# Side-chain changes in a nanobody against a Rhizobium DUF6894 protein

The target was a DUF6894 domain-containing protein from Rhizobium.

Target sequence: MLYYFNLCSDDWIDIDQQGVDLPTLEDARREADRAAREMVAELVLENRRIDGLRFEIADQDGNRLETVRFRDVIRFE

Starting nanobody, numbered sequentially rather than by an antibody scheme: QLQLVESGGGLVQAGGSMRLSCAASRRIILLSMGWHRQAPGKQRELVAKIWGTITTLADSVKGRFTISRDNTKNTVYLQMNSLKVEDTAVYYCAAKVMYPLEGYWGQGTQVTVSS

Folding the sequences together gives this model.
Amino acid sequence: MLYYFNLCSDDWIDIDQQGVDLPTLEDARREADRAAREMVAELVLENRRIDGLRFEIADQDGNRLETVRFRDVIRFE
Amino acid sequence: QLQLVESGGGLVQAGGSMRLSCAASRRIILLSMGWHRQAPGKQRELVAKIWGTITTLADSVKGRFTISRDNTKNTVYLQMNSLKVEDTAVYYCAAKVMYPLEGYWGQGTQVTVSS
């Protein structure tokens, strides 16, 4: 099924107009989490804020299925 | 400011392969990058896009084209296999910067597929 990965902040949104064909929503969530972890590492190196950043996974009709917040992909323990 | 430099275009026979490169003037991890193409008399269309580890391909090129990146060289690649005459177009590298959200285009590189 097609999943759309919109990258969002408090000030802007980068809409995914093409989508990615993945078997399940769990697969889409895992891809977003993996991408977010890479981007968080780069943001930390650049001393940039990560709060407010998230992927919003949507279906073909624009319905929001999941949100993966960049702040939630970090392990603090 | 972001500069994008495409390379690798040219003439190739149908069924052949070609790789395009797009070198960026800064680190690309936080960029959304991709390729668009414009054939004569047609509108520019998205071919492939990459941001983070997420990649997308237009339906017309799925199974034939692959997009990848090399973060150490700040470069994105479009590997084009099983080329068809209808793939003939000017291919443009494009990128979006997140702070502020702005789009940038390369100058384009001609790909010509002969039968």

Every structure and binding outcome here was computed, not measured.

1. The takeaway for p.Met98Gly was that predicted binding deteriorated. In the binder's CDR3 loop, Met98 had rested against target Leu7, Trp12 and Met39, with a backbone hydrogen bond to Trp12. The variant could not be placed reliably, perhaps because glycine offers no hydrophobic side chain and loosens loops. The starting design remained the running best.

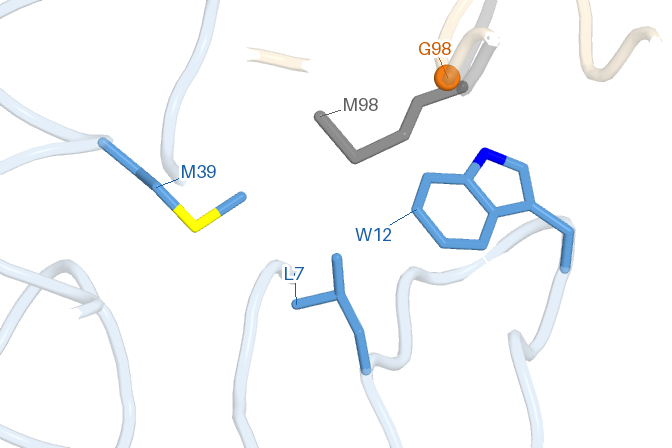
The p.Met98Gly variant is overlaid on the earlier pose, with the old side chain gray, the new residue orange, and target Leu7, Trp12 and Met39 blue. Here and below, any dashes link polar atoms that lie close in one sampled model; a bond that most other predictions lack is treated as absent in the text.

2. When p.Leu101Phe was introduced into the running best, predicted binding improved greatly. In CDR3, leucine had reached only target Trp12, whereas phenylalanine also met Asp14, so the broader ring probably covered this patch better. Elsewhere, binder Ser32 gained a hydrogen bond to target Asp14, and binder Met98 left target Leu7. The change was kept.

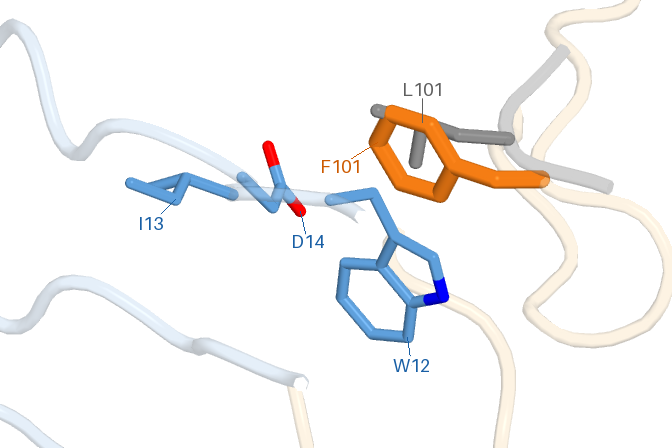
The p.Leu101Phe change appears beside target Trp12, Ile13 and Asp14.

3. Once p.Thr56Ser + p.Leu57Tyr + p.Phe101Tyr was in place, the binder was predicted to bind more tightly. In CDR2, Ser56 added a hydrogen bond to its packing against target Gln18, which position 57 only grazed before and after. Binder Tyr101 kept the ring contacts and hydrogen-bonded to target Asp14. In CDR1, Arg27 switched its salt bridge from target Glu42 to Glu46. The new hydrogen bonds plausibly helped, though no change was isolated. All three were carried forward.

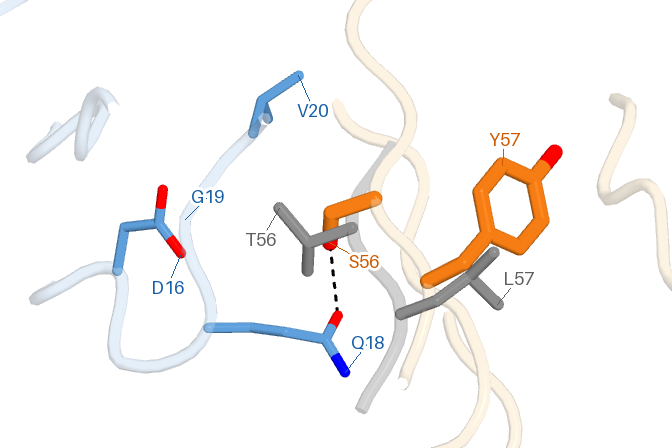
The p.Thr56Ser + p.Leu57Tyr changes appear with target Asp16, Gln18, Gly19 and Val20.

4. The computed annotation for p.Leu30Ile + p.Leu31Phe + p.Trp51Ile was affinity-enhancing. In CDR1, position 30 stayed peripheral, while Phe31 kept target Leu7 and Asp14 and exchanged Trp12 for Met39. In CDR2, the smaller Ile51 gave up target Phe5 but retained Asp16 and Phe55. Binder Lys49 moved its salt bridge from target Asp14 to Asp16. Redistributing bulk between the loops may have improved the fit, and the whole set was kept.

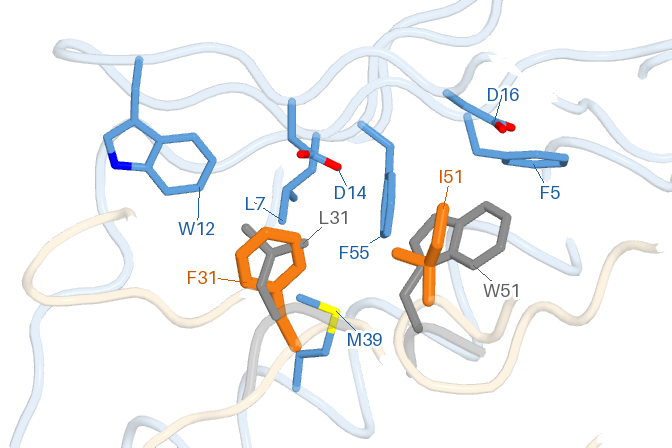
The p.Leu31Phe + p.Trp51Ile changes are drawn among target Phe5, Leu7, Asp16, Met39 and Phe55.

5. For predicted binding, p.Ser56Tyr + p.Lys96Arg + p.Tyr101Met was very harmful. Binder Tyr56 spread over target Asp16 and Gln18 through Val20, hydrogen-bonding to Asp16, while binder Lys49 and Ile51 lost that aspartate. In CDR3, Arg96 kept the salt bridge to target Asp14 without the packing, and Met101 lost Asp14 altogether. Disturbance around both aspartates may have outweighed the added contacts. The set was dropped.

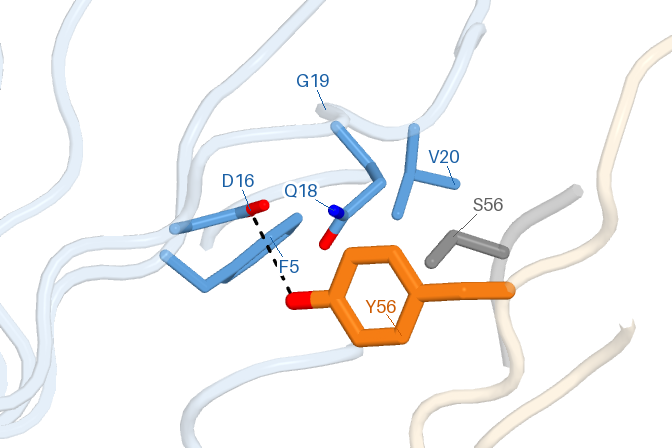
The p.Ser56Tyr change is shown with target Asp16, Gln18, Gly19 and Val20.

6. The takeaway for p.Ser56Thr + p.Tyr99Phe + p.Tyr101Phe was that modelled binding deteriorated sharply. Both CDR3 rings kept their packing, but position 99 lost its hydrogen bond to the backbone of target Arg49, and position 101 its bond to target Asp14. Binder Thr56 merely brushed target Gln18. Together, these losses suggested that packing could not replace polar contacts. The running best stood.

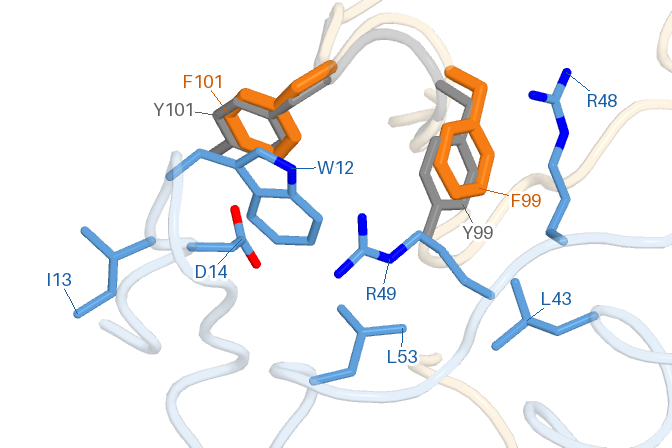
The p.Tyr99Phe + p.Tyr101Phe changes appear with target Trp12, Asp14, Leu43, Arg48 and Arg49.

7. When p.Thr53Gln was introduced, predicted binding weakened. In CDR2, Thr53 had hydrogen-bonded to the backbone of target Ala35 and leaned on Glu38. The variant took a different pose, with Gln53 against target Trp12 and bonded to the Ile13 backbone. Glutamine may have been too long for the original site beside the helix, and threonine was retained.

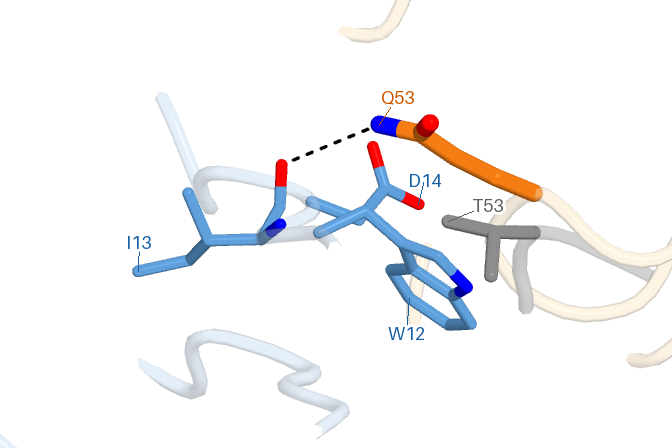
The p.Thr53Gln change appears near target Trp12, Ile13 and Asp14, with the old binder overlaid on the new pose.

8. Once p.Ile30Leu + p.Ser56Thr + p.Tyr99Phe was in place, the binder was predicted to bind far more loosely. Binder Leu30 met target Glu42 and Leu43, and this time binder Thr56 kept the hydrogen bond to target Gln18. However, binder Phe99 lacked the bond to target Arg49, and binder Ile29 shifted from target Leu43, Glu46 and Arg48 to Glu38. Either loss could have contributed. Nothing was carried forward.

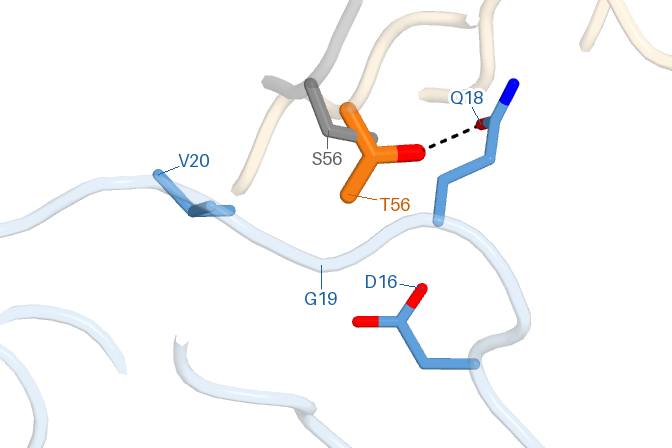
The p.Ser56Thr change is drawn beside target Asp16, Gln18, Gly19 and Val20.

9. The computed annotation for p.Ile29Val + p.Phe31Trp + p.Tyr99Phe was strongly affinity-reducing. The binder's shorter Val29 no longer reached target Arg48, its Trp31 kept phenylalanine's partners, and its Phe99 again lacked the bond to target Arg49. Binder Thr53 also lost its bond to target Ala35. A looser hold on the target's arginine-bearing loop was one possible cause. The set was rejected.

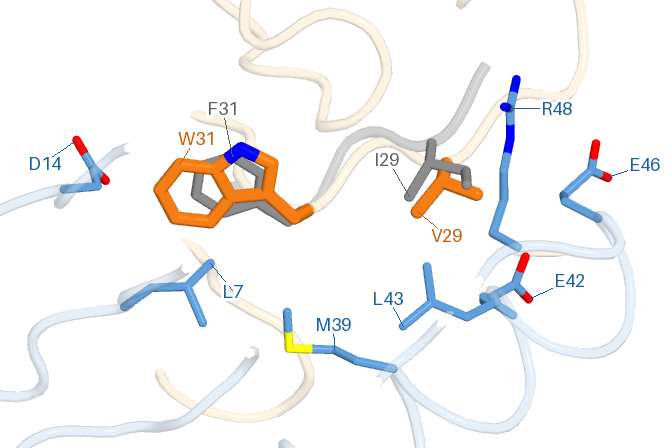
The p.Ile29Val + p.Phe31Trp changes appear with target Leu7, Asp14, Met39, Leu43, Glu46 and Arg48.

10. For modelled binding, p.Ile29Lys + p.Ile54Lys + p.Ser56Leu was very harmful. In CDR2, Ile54 had nestled among target Phe5, Glu31, Ala35 and Phe55. The changes put charges at two binder packing positions and removed the serine that bonded to target Gln18. Any of these might have mattered, but no dependable pose emerged to show how. The running best was unchanged.

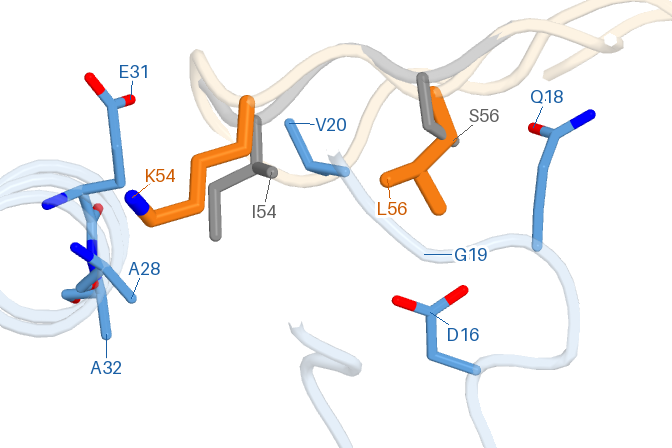
The p.Ile54Lys + p.Ser56Leu changes are overlaid on the earlier pose near target Gln18, Val20 and Glu31.

11. The takeaway for p.Ile30Leu alone was that predicted binding deteriorated. Binder Ile30 had only skimmed target Glu42, whereas leucine settled against Glu42 and Leu43. Binder Arg69 gained a salt bridge to target Glu38, while binder Ile51 lost target Asp16. These contacts, mostly gains, did not explain the result. The drop was smaller than in round 8, suggesting that the other changes there had added a cost. Isoleucine stayed.

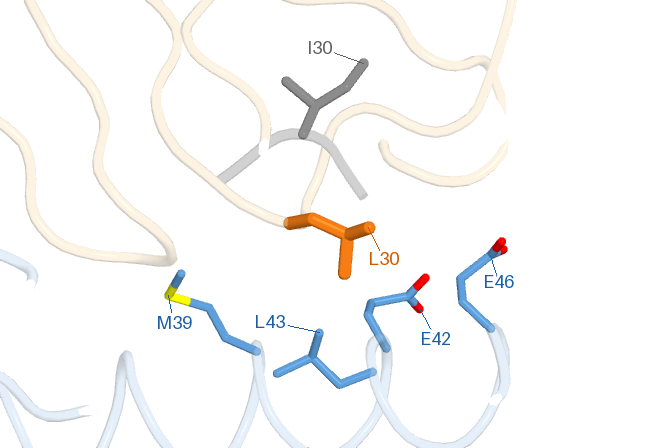
The p.Ile30Leu change appears near target Glu42 and Leu43, with the old binder overlaid on the new pose.

12. When p.Met98Val was introduced into the running best, computed binding weakened. Binder Met98 had spanned target Trp12 and Leu53, but valine reached only Trp12. Together with the glycine of round 1, this suggested that the site suited a long, flexible hydrophobic side chain. Methionine was retained.

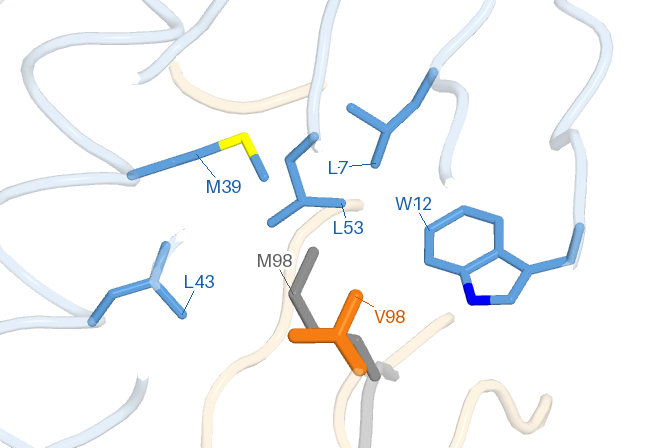
The p.Met98Val change is shown among target Leu7, Trp12, Met39, Leu43 and Leu53.

13. Once p.Ile54Thr was in place, the binder was expected to bind much more loosely. No trustworthy pose was obtained. Threonine is branched like isoleucine but smaller and polar, so it probably suited the largely nonpolar patch of target Phe5, Ala35 and Phe55 poorly. This round isolated the importance of binder Ile54, which stayed.

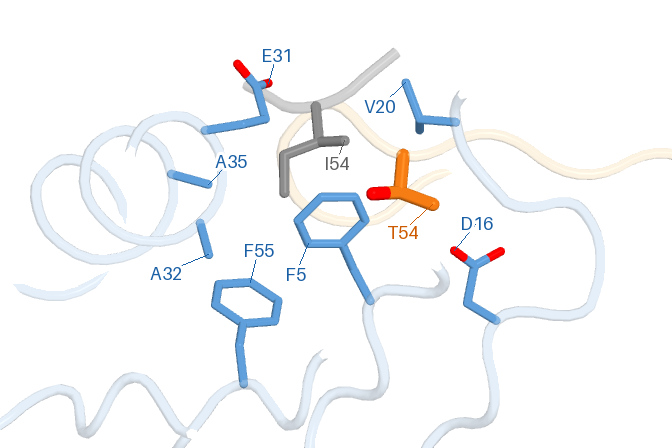
The p.Ile54Thr change appears with target Phe5, Glu31, Ala35 and Phe55.

14. The computed annotation for p.Ile54Tyr + p.Tyr57Gln + p.Met98Tyr was strongly affinity-reducing. The variant's placement was uncertain, leaving its contacts unknown. Bulky rings at binder positions 54 and 98 may have crowded sites that aliphatic chains had filled, whereas binder Tyr57 had little contact to lose. None of the changes was kept.

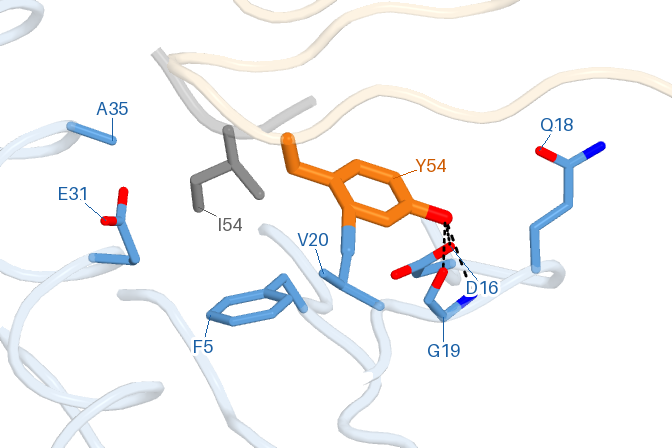
The p.Ile54Tyr change is drawn with target Phe5, Val20, Glu31 and Ala35.

15. For predicted binding, p.Tyr101Asn was very harmful. Binder Asn101 still touched target Trp12 but neither packed against nor hydrogen-bonded to Asp14, and binder Lys96 lost its packing there too. Like leucine and methionine, asparagine missed this aspartate, suggesting that polarity was no substitute for an aromatic ring's shape and reach. Tyrosine stayed.

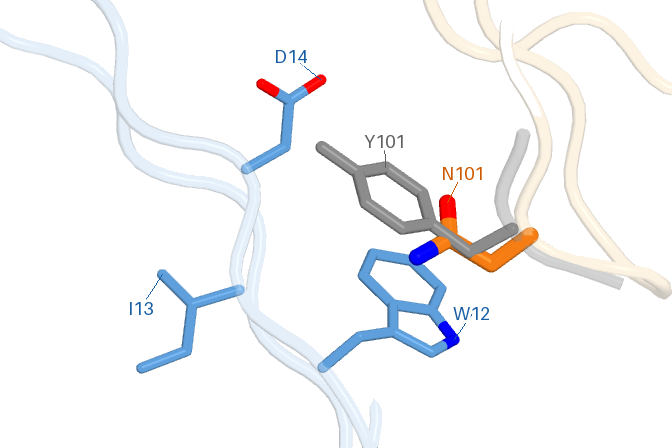
The p.Tyr101Asn change appears beside target Trp12, Ile13 and Asp14.

16. The takeaway for p.Gly52Asn + p.Ile54Glu + p.Tyr57Asn was that modelled binding deteriorated steeply. Binder Gly52 had lain just within reach of target Glu38 and Met39, and the variant had no reliable pose. A carboxylate at binder position 54 could have been poorly tolerated by the nonpolar patch and repelled by target Glu31, though the other changes may have contributed. All were discarded.

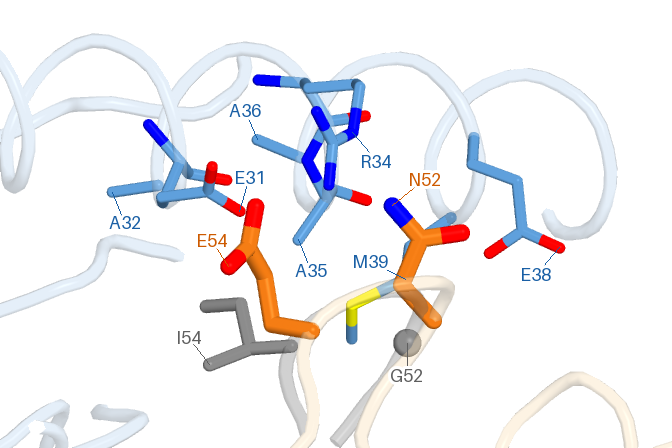
The p.Gly52Asn + p.Ile54Glu changes are overlaid on the earlier pose near target Glu31, Ala35, Glu38 and Met39.

17. When p.Ser56Thr + p.Met98Tyr + p.Tyr101Phe was introduced, predicted binding weakened greatly. Binder Thr56 preserved the contacts with target Gln18, but binder Tyr98 traded target Leu53 for Leu7, and binder Phe101 lost target Asp14. Binder Lys49 and Ile51 also let go of target Asp16. As in round 5, a poorer grip on both aspartates was a plausible cause. The running best stood.

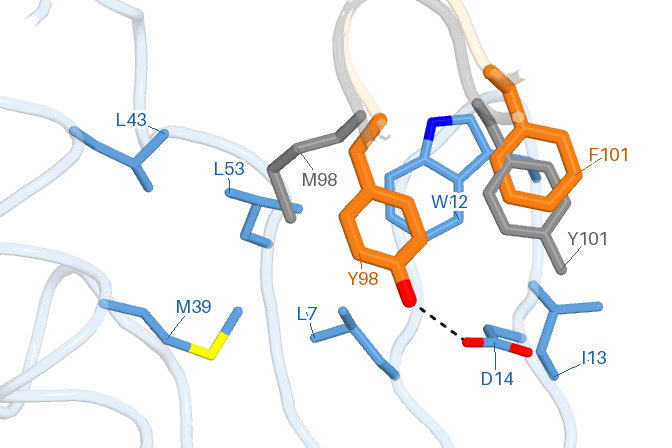
The p.Met98Tyr + p.Tyr101Phe changes appear with target Leu7, Trp12, Asp14 and Leu53.

The best design overall came from round 4 and differed from the start by p.Leu30Ile + p.Leu31Phe + p.Trp51Ile + p.Thr56Ser + p.Leu57Tyr + p.Leu101Tyr. It had a confidently modelled interface and was predicted to bind far better than the start.

Final sequence: QLQLVESGGGLVQAGGSMRLSCAASRRIIIFSMGWHRQAPGKQRELVAKIIGTITSYADSVKGRFTISRDNTKNTVYLQMNSLKVEDTAVYYCAAKVMYPYEGYWGQGTQVTVSS

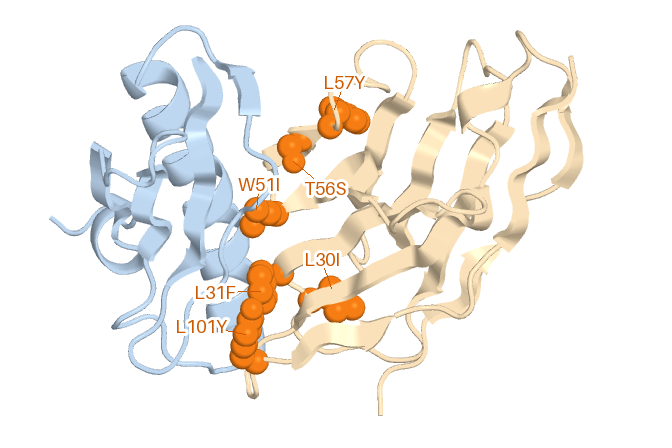
The whole final complex is shown with the target pale blue, the binder pale orange and the side chains that differ from the start as orange spheres.

The predictions favored hydrophobic packing bordered by well-placed polar groups. Single changes supported isoleucine at binder position 54, against target Phe5, Ala35 and Phe55, and an aromatic ring at binder position 101, against target Trp12 and Asp14. They also supported the binder's long Met98, its short, hydrogen-bonding Thr53 and, for unclear reasons, Ile30 over leucine.

Combined changes gave less direct support to the hydroxyls of binder Ser56, Tyr99 and Tyr101, facing target Gln18, the Arg49 backbone and Asp14 respectively, and to hydrophobic binder Ile29, Phe31 and Ile51. Binder Lys49, Lys73 and Lys96 supplied positive charge to the target's acidic residues. The predictions disfavored polarity at binder position 54, shortening at 98, lengthening at 53 and loss of the ring at 101, along with combinations that put charge or bulk at 54 or stripped hydroxyls from the CDR3 contact tyrosines.